# Redesigning a minibinder against a Bacillota DUF protein

The target was a domain of unknown function (DUF) from Bacillota, based on an *E. rectale* gene description.

Target sequence: MTKTSDFDDKVNYSGDYKGNYSGDYRDNYSSDYSATGYARLAKSLIDIVKEQQAKLGYRKEIVRLYYPLSTLRHFFECAGADNKIATGMISEQQMLEILAPNNLPKQLTDTIGEIKVTAKNERFCIEIPPEGSEYVHENTADNEFISELIALVGTHGCTMEQITELFYKYSDNIEKKDMQNGEFDCYIRFLNEPDDTYYYCFHDEGCHIIYHRFLPQDYADFGF

Starting minibinder: MIENITKEELAEAMQKIQDQAMADGPDKESLKKGYQEARAYKDKITDPEMRVLALDYIYWLFQQ

All structures and binding outcomes described here were predicted by a computer model, and none was measured.

## 1. A11R/P26M

This pair was predicted to be neutral. In the binder's first helix, Ala11 had only grazed target Arg59. Arg11 formed a salt bridge with target Glu61 and a hydrogen bond to the Leu56 backbone, but put its positive charge near Arg59. In the binder's loop, Met26 traded proline's contact with target Arg123 for Thr118, Ala119 and Cys125. Gains and costs may have cancelled, and the starting design remained the parent sequence.

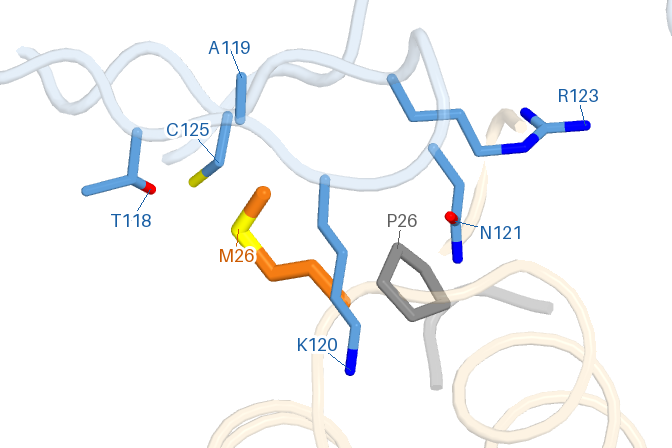
P26M beside target Thr118, Lys120 and Cys125, with the old side chain in gray, the new one in orange and target residues in blue. Each close-up shows one of several predicted models, with close polar atoms joined by dashes; the text goes by what most predictions agree on, which may be fewer bonds.

## 2. P26E/Y57D

The design ranked worse. Binder Pro26 had rested against target Lys120 and Arg123, and Tyr57, in the third helix, against target Leu56. Carboxylates might replace such packing poorly, but the model could not place this design reliably, so the cause remained uncertain.

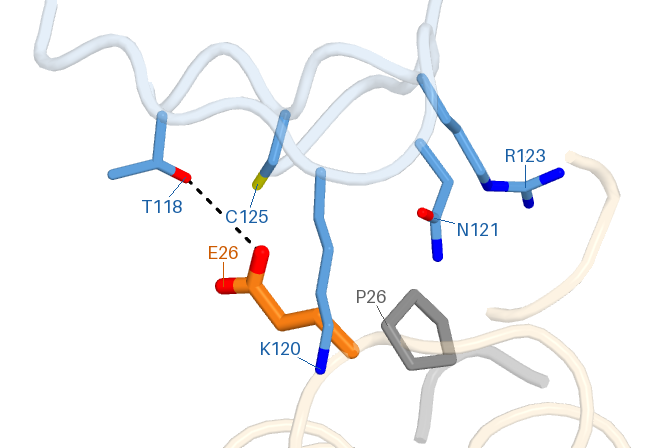
P26E with target Lys120, Asn121 and Arg123.

## 3. G25D/L31V

Predicted affinity decreased. The backbone of binder Gly25 had hydrogen-bonded to target Lys120, whereas Asp25 made only faint contact with Lys120 and Asn121. In the second helix, Val31 packed against target Arg123, which leucine had hardly reached. The lost loop bond may have outweighed that gain, though neither substitution was tested alone.

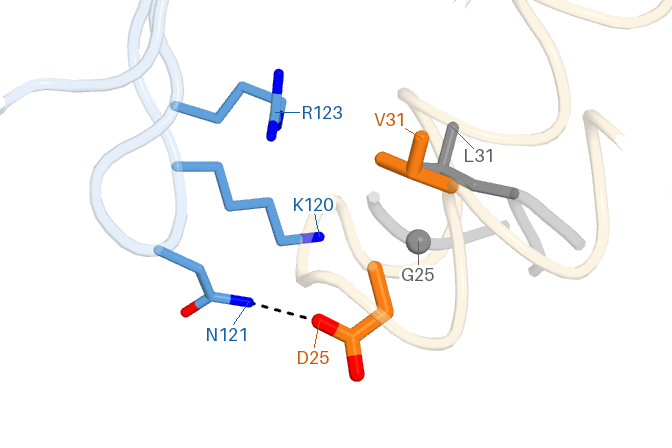
G25D/L31V near target Lys120, Asn121 and Arg123.

## 4. G25W

Predicted affinity was much higher. In place of glycine's backbone hydrogen bond, Trp25 spread its indole across target Tyr66, Ala119, Lys120, Arg123, Phe124 and Cys125. A broad ring probably suited this patch of strands because it could cover both aromatic residues and the hydrocarbon stems of lysine and arginine. G25W entered the parent sequence.

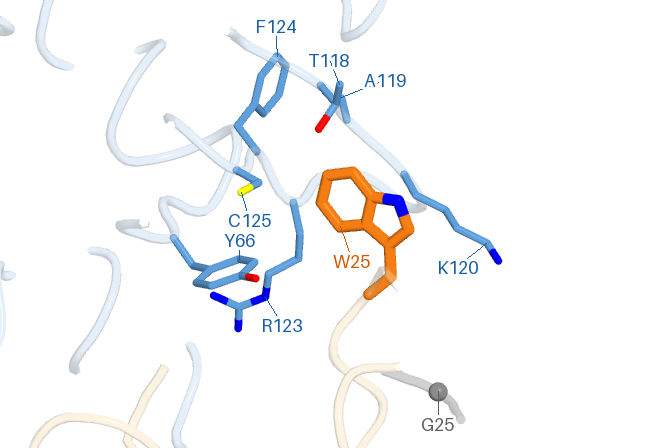
G25W with target Tyr66, Lys120, Arg123 and Phe124, the old binder overlaid on the new pose.

## 5. W25F

The smaller aromatic was predicted to be strongly deleterious. Binder Phe25 kept most of tryptophan's partners and added target Thr118, but no longer reached target Tyr66. The indole's extra reach may have mattered, although the similar contacts did not fully explain so large a drop.

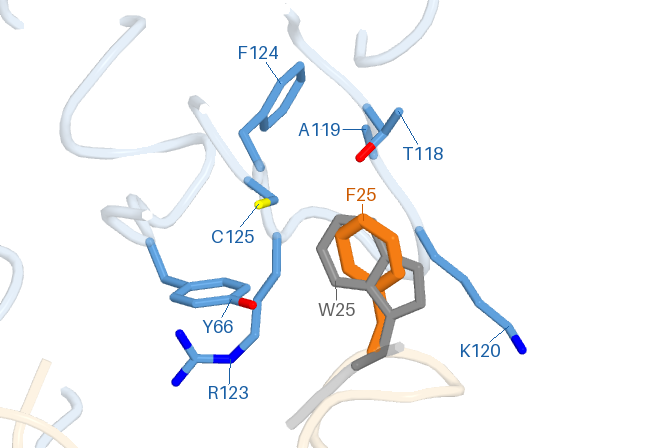
W25F among target Tyr66, Thr118, Lys120 and Phe124.

## 6. D24I/W25S

This design ranked far worse than the parent sequence. Neither Asp24 nor Ile24, at the end of the binder's first helix, touched the target consistently. Ser25 retained only target Lys120 from the patch that tryptophan had covered. Lost packing was a likely cause, though an effect of Ile24 on the neighboring loop could not be excluded.

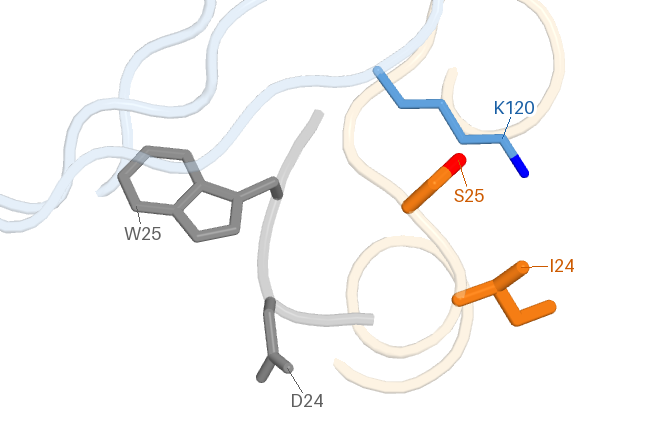
D24I/W25S and target Lys120, with the old binder superimposed on the new pose.

## 7. D56Y/Q63M

Together, these third-helix substitutions increased predicted affinity. Binder Asp56 had only skimmed the surface, while Tyr56 leaned on target Lys55. Met63 gave up glutamine's hydrogen bond to target Glu183, kept Phe184, His212 and Phe214, and added Phe222 and Phe224. A flexible, nonpolar chain plausibly suited this aromatic cluster, but either substitution could have driven the gain. Both joined Trp25 in the parent sequence.

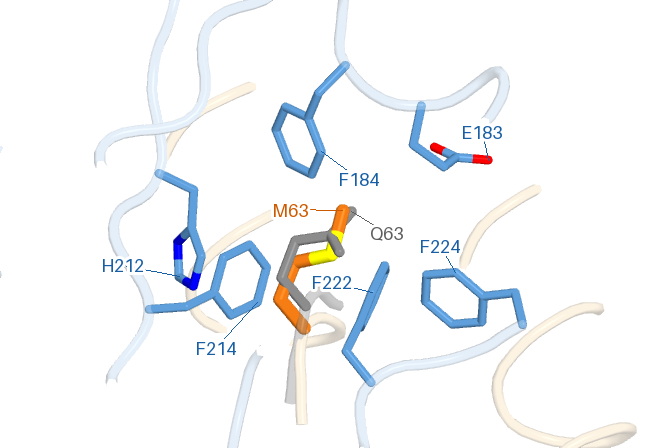
Q63M amid target Phe184, His212, Phe214, Phe222 and Phe224.

## 8. Y56S/Y59F

These changes were expected to hurt. Binder Ser56 lost the packing against target Lys55 and only brushed Leu56 and Ile210. Binder Phe59 kept tyrosine's contacts with target Phe184, Ile210 and His212, exchanging Tyr211 for His203. Losing the ring at position 56 looked like the larger disruption, but the missing hydroxyl at 59 may also have counted.

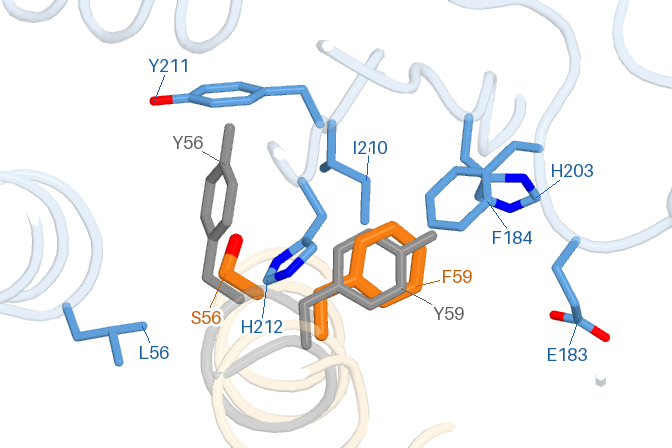
Y56S/Y59F with target Leu56, Phe184, Ile210 and His212.

## 9. V52Y/F62S

Predicted affinity was lower. In the binder's third helix, Val52 had touched target His208. Tyr52 also reached Val153, Gly154 and Ile210 and hydrogen-bonded to the Ile209 backbone. Binder position 62 made little contact as either phenylalanine or serine. Elsewhere, binder Tyr35 lost its hydrogen bond to target Glu183, and binder Lys32 left target Phe224. The local gains did not explain the result; those distant losses might have.

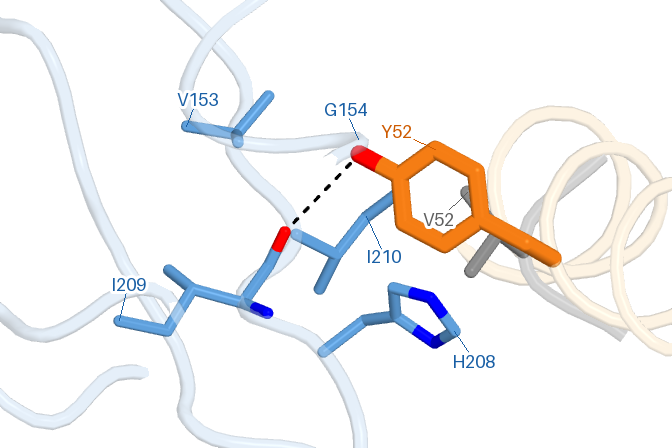
V52Y beside target Val153, His208, Ile209 and Ile210.

## 10. L55R/Y59W

Predicted affinity was essentially unchanged. Binder Arg55 kept leucine's packing against target Glu205 and Ile210, adding salt bridges to Glu183 and Glu205 and a hydrogen bond to His203. Binder Trp59 preserved tyrosine's contacts, reached His203 and hydrogen-bonded to Glu183. Polar groups must shed water to pair up, which may have offset the new bonds. Neither substitution was kept.

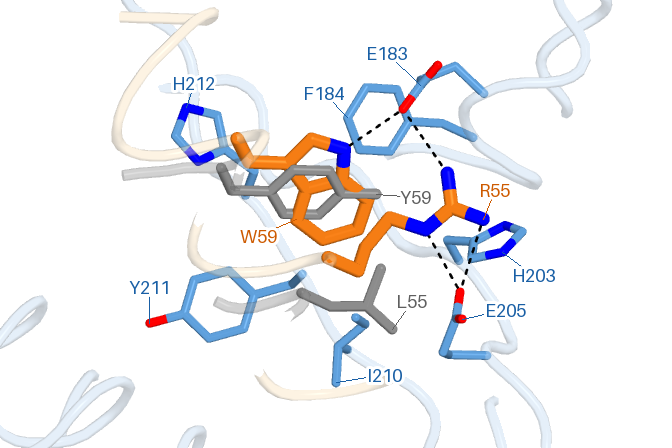
L55R/Y59W facing target Glu183, Phe184, His203 and Glu205.

## 11. K32R/F62R

The two arginines sharply decreased predicted affinity. Binder Arg62 formed a salt bridge with target Glu183, where phenylalanine had merely grazed Phe224. Binder Arg32, however, lost lysine's packing against Phe224. The whole binder shifted, and its Trp25 parted from target Ala119, Lys120 and Cys125. The salt bridge apparently could not compensate for that rearrangement.

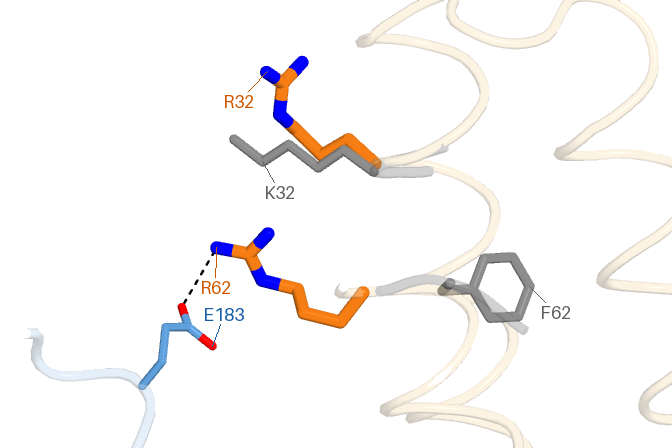
K32R/F62R and target Glu183, with the old binder aligned to the new pose.

## 12. W60Y

This substitution was predicted to be deleterious. Trp60, in the binder's third helix, had nestled among target Ile48, Gln52, Leu56, Val63 and Leu65. Tyr60 kept the first two, added Lys55 and His212, and hydrogen-bonded to Glu51 and Lys55. Meanwhile, binder Trp25 lost target Arg123, and binder Pro26 lost Lys120 and Asn121. Reduced hydrophobic burial or the disturbed loop could have been responsible.

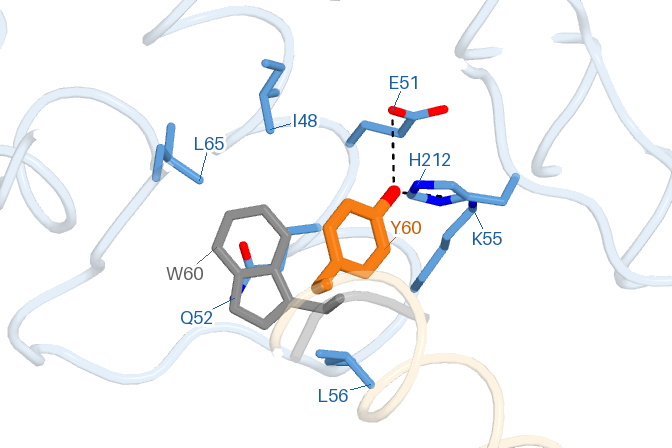
W60Y among target Ile48, Glu51, Lys55, Leu56 and Leu65.

## 13. Y35L/M63L

The design ranked worse. In the binder's second helix, Leu35 still touched target Phe224 but could not replace tyrosine's hydrogen bond to Glu183. Binder Leu63 gained a backbone hydrogen bond to target His212 but lost Phe214. Either the missing hydroxyl or leucine's shorter reach into the aromatic cluster might have explained the decline.

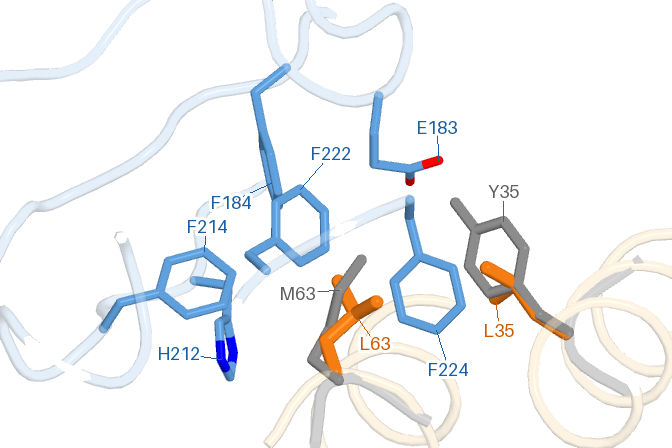
Y35L/M63L with target Glu183, His212, Phe214 and Phe224.

## 14. W25G/W60Y

This combination was predicted to be beneficial. Binder Gly25 surrendered tryptophan's broad packing and scarcely touched target Lys120. Tyr60 again traded hydrophobic contacts for hydrogen bonds to target Glu51 and Lys55. The binder's first helix also gained contacts: Ala11 met target Arg59, and Gln18 packed against target Arg64 and hydrogen-bonded to its backbone.

W60Y alone had ranked worse, and Trp25 had far outranked glycine in an earlier background, so the positions appeared to be coupled. Perhaps removing the bulky loop residue let the binder settle in a way that suited Tyr60. This became the parent sequence.

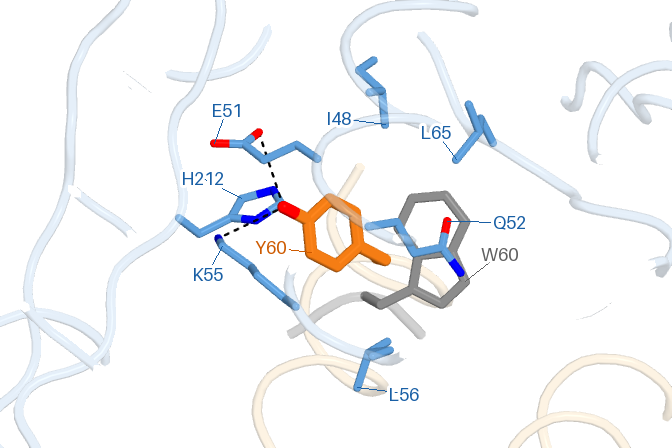
W60Y with target Ile48, Glu51, Gln52, Lys55 and His212.

## 15. R39Y/Y57I

Predicted affinity decreased with this pair. In the binder's second helix, Arg39's salt bridge to target Glu183 gave way to a hydrogen bond and packing from Tyr39. Binder Ile57 touched target Leu56, as tyrosine had. Losing the charge pair may have hurt, as may the loss of the Ala11 contact and Gln18 hydrogen bond from the binder's first helix.

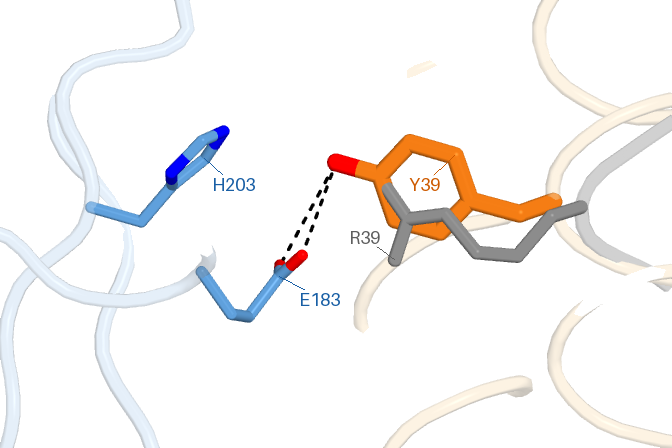
R39Y near target Glu183 and His203.

## What the target wants from a binder

Design 14 was the best overall and ranked far better than the start, with a confidently predicted interface. It carried D56Y/W60Y/Q63M, with position 25 back to glycine.

Final sequence: MIENITKEELAEAMQKIQDQAMADGPDKESLKKGYQEARAYKDKITDPEMRVLALYYIYYLFMQ

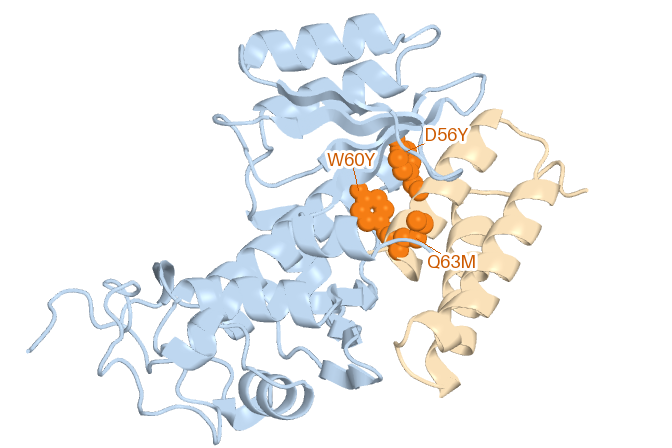
The final complex, with the target in pale blue, the binder in pale orange and side chains that differ from the start as orange spheres.

The predictions favored a third helix rich in aromatic and nonpolar side chains. Binder Tyr56 lay against target Lys55, Leu56 and Ile210, Tyr59 against target Phe184, Ile210 and His212, and flexible Met63 against target Glu183 and Phe222. Around them, the best design retained polar partners: binder Tyr35 and Arg39 for target Glu183, and binder Asp19 for target Arg64.

Binder positions 25 and 60 were best chosen together. With Trp60, the predictions strongly favored tryptophan at 25, but glycine paired with Tyr60 ranked higher still.

The predictions disfavored designs with acidic residues at binder positions 25 or 26, serine at 56, or replacements for Tyr35, Arg39 or Phe62, although each of these came with a second substitution. Extra salt bridges were not enough to raise predicted affinity, and a new contact was best judged alongside what the rest of the interface lost.